Biochemist: The target is an O-methyltransferase from Paenibacillus: MRLEHIPLARQVEIAFRAMKKELIELSSGTVLIQIRNNMIGKFGIRHLPLEAMDGQVNKAGRGLTNSQFEQFRKMAIDSLKYKVNWTHGEILFDFMVKKGTLYTSVQFESNYILRLKSLVI

The starting binder is a nanobody: EVQLVESGGGLVKPGGSLRLSCAASGFILSRNDNFWFRQAPGKEREFVSAIDDDGNTEYADSVKGRFTISRDNAKNSLYLQMNSLRAEDTAVYYCVTIVKIGGWYGDYWGQGTLVTVSS

Predicted structure:
């Protein structure tokens, strides 16, 4: 079934809604959103690595509050105005809560398809 | 594995009612966000309604007060009750779910069911 055009901002909103229960369990990580033909393909969350010290794995921190989740979602949507001149790639949203303050960043990764023409001459 | 099968579409006169059903298999519907989207001929797909895993609902302004989304967890089924139907509601209606499989979230769509509202 072919997807019809749905505004990218609405797609990002839907994606964040779907991830909410996982995100509120995390205090840091990276949301990865695959973009194919200006549409979201698949998306997910890269958790920070678990670190071991003297053979003991450190406990994960507290998750996002509902307010912090909404702040993160709003920042992600607002950042889309900076997505220009590419149709395929990834959007990476880093987040971290430190001393009750949410820190976020956005990174755009544009991909190009190198089509080496068949040189079967 | 993940399947969504819509049913209950048909021809109805303006002011009439229909109930759409969506049977889900290969995943638990109530643990995921569920949606109805529609597409009228020659138009883009548009959001109709959503229900989240906590049971919170959302409606497009154009259907609010006329349409009701619901879910039967025991039957793993999603429903759309459509009342006071108008010609503008004529569309193919799609059941949609976002499911995490293999570490990735993806959207899954049924084949659609046609609703025609005509005199």
């Amino acid at each position: 079934m072919r997807l019809e055009h749905i505004p990218l901002a609405r797609q990002v909103e839907i994606a964040f809604r779907a991830m909410k229960k996982e995100l509120i369990e995390l205090s840091s990580g990276t949301v990865l959103i695959q973009i194919r033909n200006n549409m979201i393909g698949k998306f997910g969350i890269r958790h920070l690595p678990l670190e071991a010290m003297d053979g003991q794995v450190n406990k994960a921190g507290r998750g996002l509050t509902n307010s912090q989740f909404e702040q993160f979602r709003k920042m992600a949507i607002d950042s889309l105005k900076y997505k220009v001149n590419w149709t395929h790639g990834e959007i990476l949203f880093d987040f971290m809560v430190k001393k009750g303050t949410l820190y976020t960043s956005v990174q755009f990764e544009s991909n190009y398809i190198l089509r080496l023409k068949s040189l079967v001459i | 594995e993940v399947q969504l099968v819509e049913s209950g579409g048909g021809l109805v006169k303006p002011g009439g009612s229909l109930r759409l059903s969506c049977a889900a298999s290969g995943f638990i519907l109530s643990r995921n966000d569920n949606f109805w989207f529609r597409q009228a001929p020659g138009k883009e797909r548009e959001f109709v309604s959503a229900i989240d895993d906590d049971g919170n609902t959302e409606y497009a302004d154009s259907v609010k007060g006329r349409f009701t989304i619901s879910r039967d967890n025991a039957k793993n089924s999603l429903y759309l009750q459509m009342n006071s139907l108008r010609a503008e509601d004529t569309a193919v209606y799609y059941c949609v779910t976002i499911v995490k499989i293999g570490g990735w979230y993806g959207d899954y769509w049924g084949q659609g069911t046609l609703v025609t509202v005509s005199s």

Where do they meet?

Structural biologist: All structures and binding effects here are computed predictions, with no experimental measurements behind them. Numbering is sequential along each chain, not by an antibody scheme.

The target offers a helix carrying Arg10, Ile14, Arg17, Ala18 and Glu22, beside a strand running through Met39 to Gly44. The nanobody's CDR3 loop spans both: Ile98 and Tyr105 rest on target Ala18 and Phe43, and Trp104 lies along the strand. Acidic residues in CDR1 and CDR2 pair with target Arg10, Arg17 and Lys21.

Biochemist: We compare each mutant with the reference, the best design so far. What does E58W do?

Structural biologist: It is predicted to be neutral. Glu58 in CDR2 forms salt bridges with target Arg10 and Arg17, whereas tryptophan only grazes Arg17. Those bridges may be worth little, as is common for exposed charges that water solvates well. The starting design remains the reference.

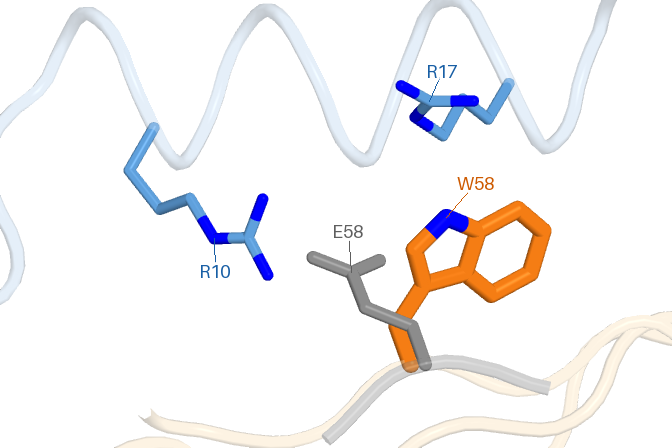
E58W beside target Arg10 and Arg17, with the old side chain gray, the new one orange and target residues blue. In every panel, a dashed line is a polar contact in that particular model; only those that persist from model to model count as bonds in the text.

Biochemist: And D53T/N56R, also in CDR2?

Structural biologist: The pair is predicted to be harmless, but brings no gain and is not kept. Thr53 hydrogen-bonds to target Lys21 in place of a salt bridge, perhaps an even trade. Asn56 brushes target Arg17, while Arg56 finds no lasting partner.

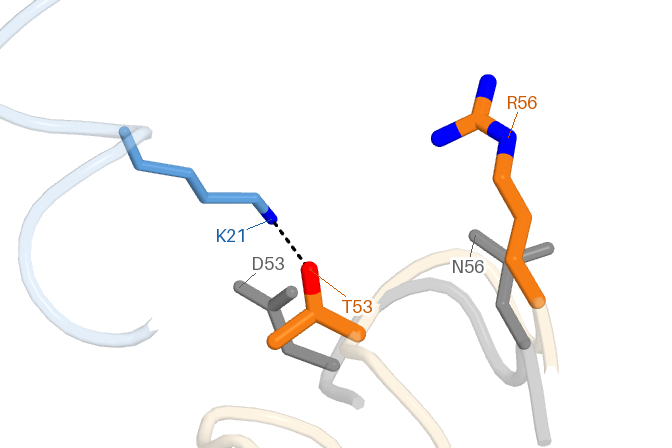
D53T/N56R, shown with target Lys21.

Biochemist: What about I98W in CDR3?

Structural biologist: That swap is predicted to be deleterious, and is dropped. Isoleucine sits against target Ala18 and Phe43; with tryptophan, the nanobody cannot be placed reliably. The larger ring may not fit this arrangement of the interface.

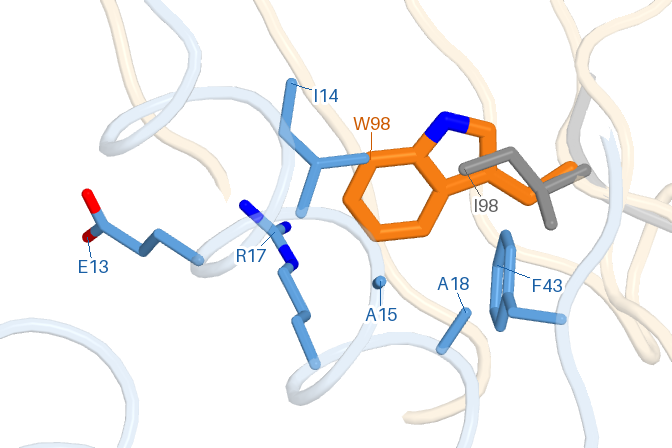
I98W laid onto the reference pose, with target Glu13, Ile14, Ala15, Arg17, Ala18 and Phe43.

Biochemist: And I98M?

Structural biologist: Methionine is also predicted to be harmful, so Ile98 stays. The binding mode again becomes uncertain. Hydrophobicity alone seems insufficient beside target Ala18 and Phe43, and a flexible chain may cost more to hold still.

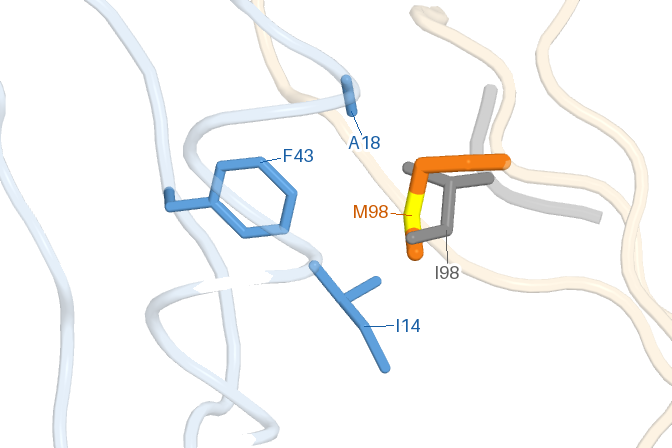
I98M near target Ile14, Ala18 and Phe43.

Biochemist: How does W104V fare?

Structural biologist: It is predicted to be deleterious and is set aside. Trp104 covers target Lys42, Phe43 and Gly44, while the valine mutant has no well-defined placement. Glycine leaves a flat stretch of backbone exposed, which a broad ring probably covers better than a short branched chain.

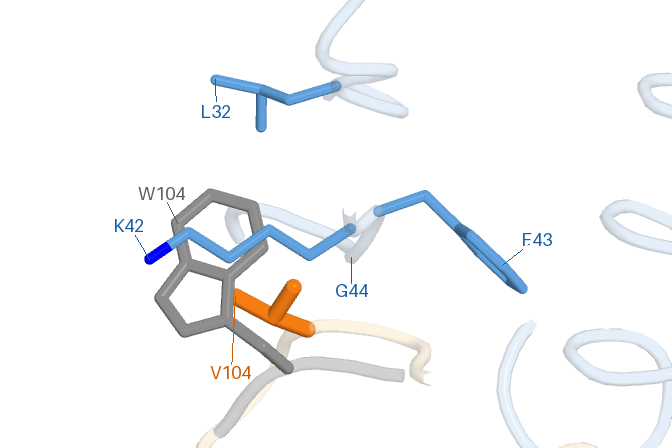
W104V laid onto the reference pose, with target Leu32, Lys42, Phe43 and Gly44.

Biochemist: What of A50D/W104Y?

Structural biologist: Together they are predicted to be harmful, leaving the reference unchanged. Ala50 in CDR2 just reaches target Arg17, and Trp104 lies on the strand, but the mutant's contacts are too uncertain to read. Either the added charge or the smaller ring could be responsible.

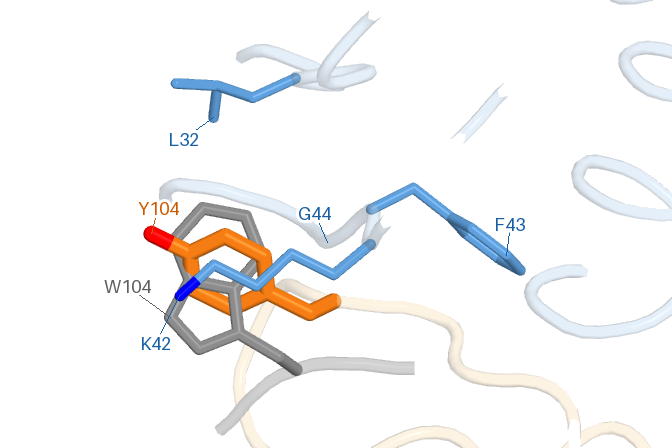
W104Y laid onto the reference pose, beside target Leu32, Lys42, Phe43 and Gly44.

Biochemist: What happens with D33T/I98W?

Structural biologist: This mutant is predicted to be beneficial and becomes the reference. Position 33 in CDR1 gives up its salt bridge to target Arg17, and the nanobody shifts. Trp98 now lies between helix and strand, against target Gln11, Ile14, Ala15, Ile40 and Phe43. Framework Phe37 and Arg45 reach target Met39, while contacts with target His5 and Lys21 are lost.

Since I98W alone is predicted to be harmful, its effect depends on position 33. Releasing the salt bridge plausibly lets the binder move enough to seat the ring.

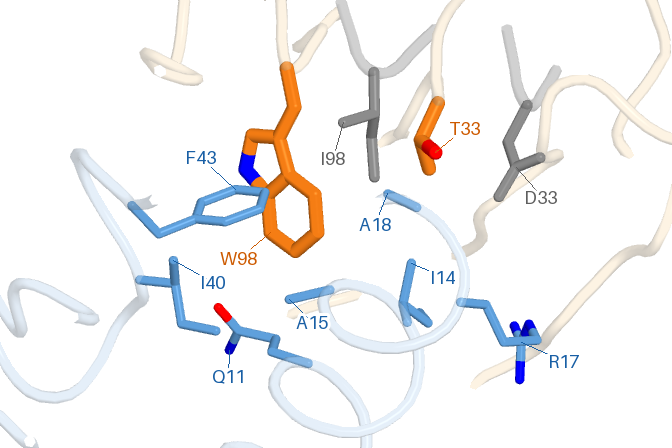
D33T/I98W among target Gln11, Ile14, Ala15, Arg17, Ala18, Ile40 and Phe43.

Biochemist: From there, what does F35W/W104Q do?

Structural biologist: It is predicted to be strongly deleterious, and neither swap is kept. In the reference, Phe35 in CDR1 touches target Ile14, and Trp104 covers target Leu32 and the strand. The mutant settles into no dependable orientation. Crowding at 35 or losing the aromatic surface at 104 could explain that.

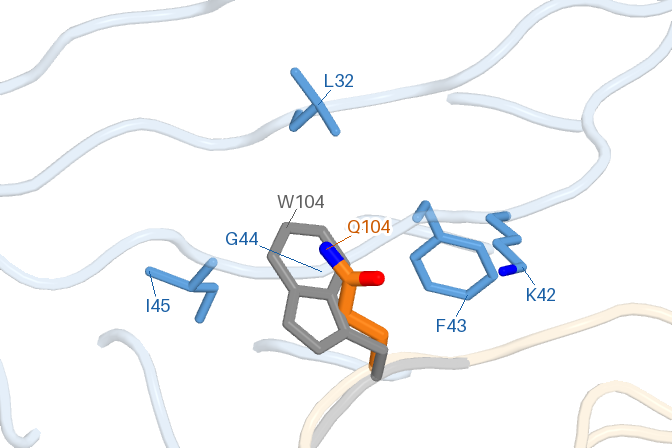
W104Q with target Leu32, Lys42, Phe43, Gly44 and Ile45.

Biochemist: And N56Y/E58L in CDR2?

Structural biologist: These swaps are predicted to be helpful, and both carry forward. Where Asn56 has no stable contact, Tyr56 lies against target Glu13, Ile14 and Arg17 and hydrogen-bonds to Glu13. Leu58 loses the bridge to target Arg17 but touches Arg10, Glu13 and Ile14, and binder Asp54 picks up Arg17. Long charged side chains have nonpolar stems, so covering them may help, though the credit cannot be divided between the swaps.

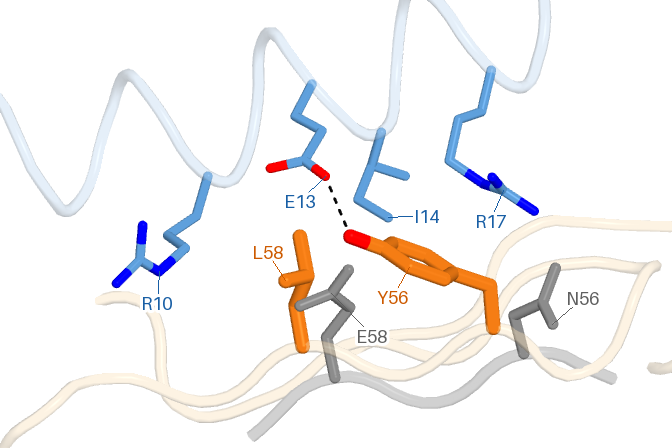
N56Y/E58L beside target Arg10, Glu13, Ile14 and Arg17.

Biochemist: What does W98I do in this background?

Structural biologist: Restoring isoleucine is predicted to be very harmful. It reaches only target Ala18 and Phe43, the nanobody shifts, and its Phe37 leaves target Gln11 and Met39. This single swap suggests that the large ring anchors the new arrangement. Trp98 stays.

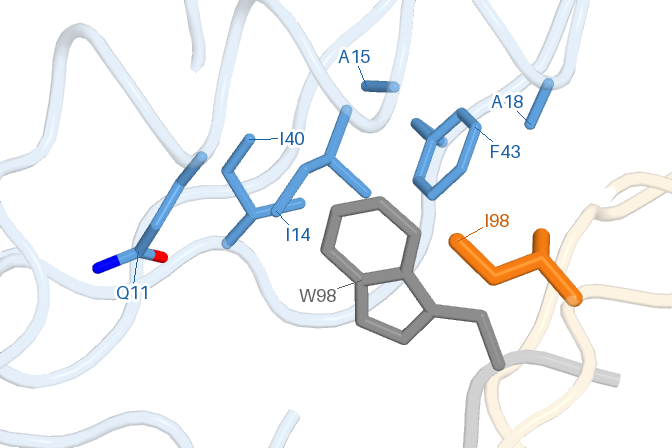
W98I among target Gln11, Ile14, Ala15, Ala18, Ile40 and Phe43.

Biochemist: How about D52W/L58Y?

Structural biologist: The combination is predicted to be strongly deleterious, so the reference holds. It removes Asp52's salt bridge to target Arg17 and replaces the leucine on the helix, and no trustworthy complex emerges. The lost charge or the bulk of two new rings in CDR2 may be to blame.

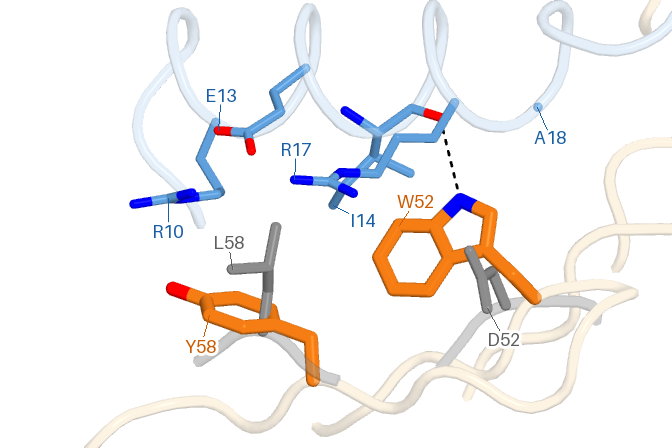
D52W/L58Y with target Arg10, Glu13, Ile14, Arg17 and Ala18.

Biochemist: And D54W/Y105L?

Structural biologist: That too is predicted to be very harmful, and is discarded. Asp54 pairs with target Arg17, while Tyr105 rests on target Ala18 and Phe43 and hydrogen-bonds to the backbone of each. The mutant's placement is unresolved. Tryptophan lacks the charge, and leucine lacks the ring and hydroxyl, so either loss could matter.

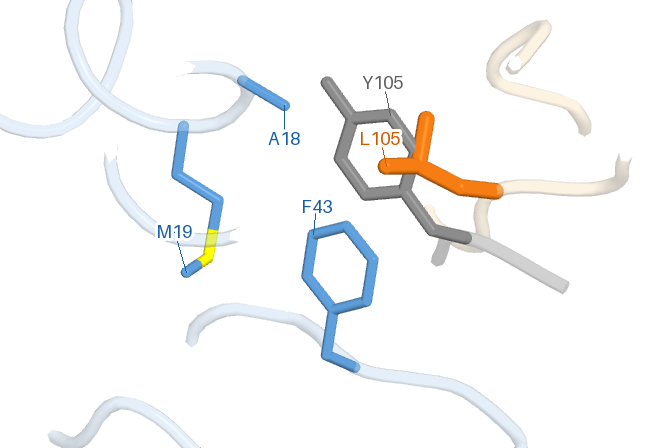
Y105L near target Ala18, Met19 and Phe43.

Biochemist: What does L58W give?

Structural biologist: It is predicted to be beneficial and joins the reference. Leucine touches target Arg10, Glu13 and Ile14; tryptophan lies on Ile14 and Arg17. Binder Asp53 gains a salt bridge to target Lys21, although Tyr56 loses its hydrogen bond. An indole suits both aliphatic and arginine side chains. Tryptophan here is predicted to be neutral in the starting design, so the benefit probably depends on the shifted pose or its new neighbours.

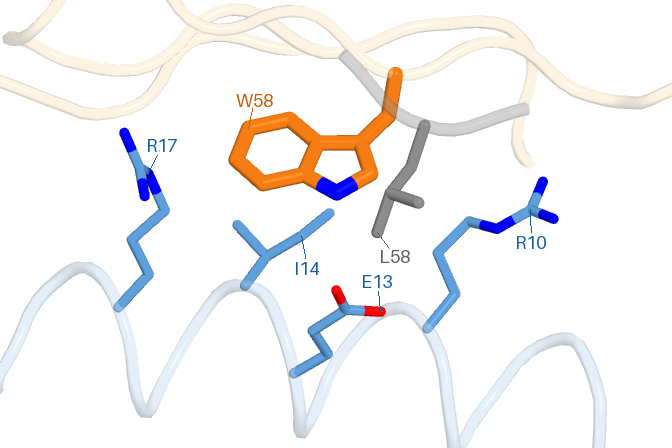
L58W beside target Arg10, Glu13, Ile14 and Arg17.

Biochemist: And G106F in CDR3?

Structural biologist: Phenylalanine is predicted to be helpful, making this the reference. Glycine scarcely reaches target Gly41 and Lys42, whereas the ring leans on Lys42, presumably along its hydrocarbon stem. Binder Phe37 and Tyr105 gain packing on target Gln11 and Ala18, respectively. That apparently outweighs losing the Asp53 bridge and a hydrogen bond from binder Tyr59's backbone to target Arg10.

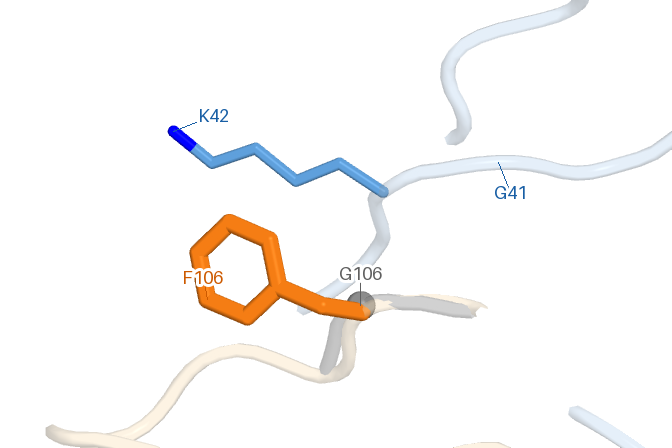
G106F with target Gly41 and Lys42.

Biochemist: What about Y56N/W98I?

Structural biologist: This double reversion is predicted to be strongly deleterious and is not adopted. It takes one ring off target Arg17 and the other from between helix and strand, leaving no clear binding mode. Judging by W98I alone, that swap may suffice, so Tyr56's share remains unknown.

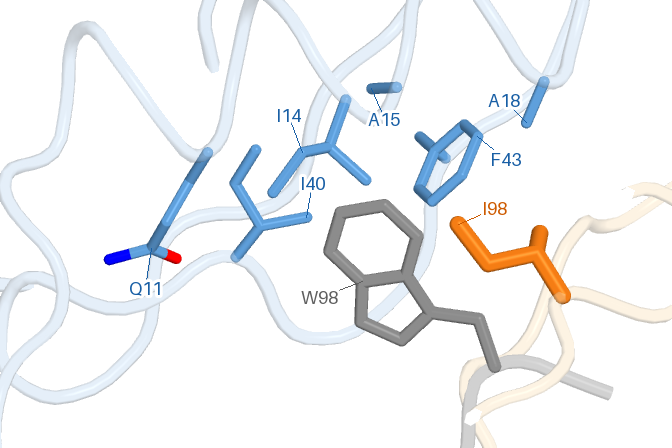
W98I with target Gln11, Ile14, Ala15, Ala18, Ile40 and Phe43.

Biochemist: And D107L in CDR3?

Structural biologist: It is predicted to be harmful, so Asp107 stays. Aspartate touches target Gly41 and forms a salt bridge with Arg36. Leucine loses the bridge but adds packing on target Met39 and a backbone hydrogen bond with Gly41, while binder Trp98 bonds to target Ile40's backbone. The charge pair may be worth more than these additions, though the contacts alone do not settle it.

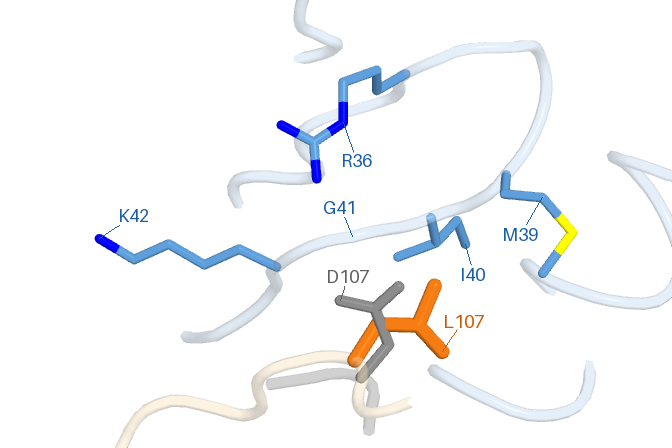
D107L beside target Arg36, Met39, Ile40, Gly41 and Lys42.

Biochemist: Which design comes out best overall?

Structural biologist: The one carrying D33T/N56Y/E58W/I98W/G106F, a set predicted to be strongly beneficial relative to the start, with a confidently modelled interface: EVQLVESGGGLVKPGGSLRLSCAASGFILSRNTNFWFRQAPGKEREFVSAIDDDGYTWYADSVKGRFTISRDNAKNSLYLQMNSLRAEDTAVYYCVTWVKIGGWYFDYWGQGTLVTVSS

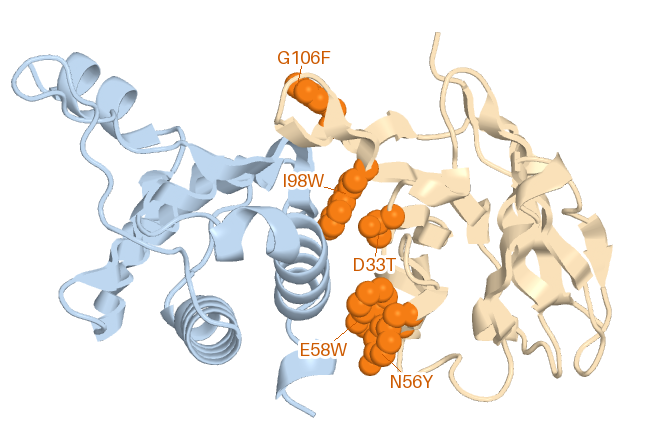
The whole final complex, with the target pale blue, the binder pale orange and side chains that differ from the start as orange spheres.

Biochemist: So what does this target want from a binder?

Structural biologist: The predictions favor a large aromatic anchor between helix and strand, supplied by Trp98 when accompanied by Thr33. Along the target strand they favor Trp104, Tyr105 and Phe106, and over the helix Tyr56 and Trp58. Complementary charges border this core: binder Asp52 and Asp54 meet target Arg17, binder Asp107 meets Arg36, and binder Lys100 meets Glu22.

They argue against shrinking Trp104 or the seated Trp98, combining Trp98 with Asp33, and trading Asp107 for leucine. Replacing Asp52, Asp54 or Tyr105 also looks risky, though that evidence comes only from double mutants. Each salt bridge needs judging in context, since those from positions 33 and 58 appear expendable while the one from 107 appears worth keeping.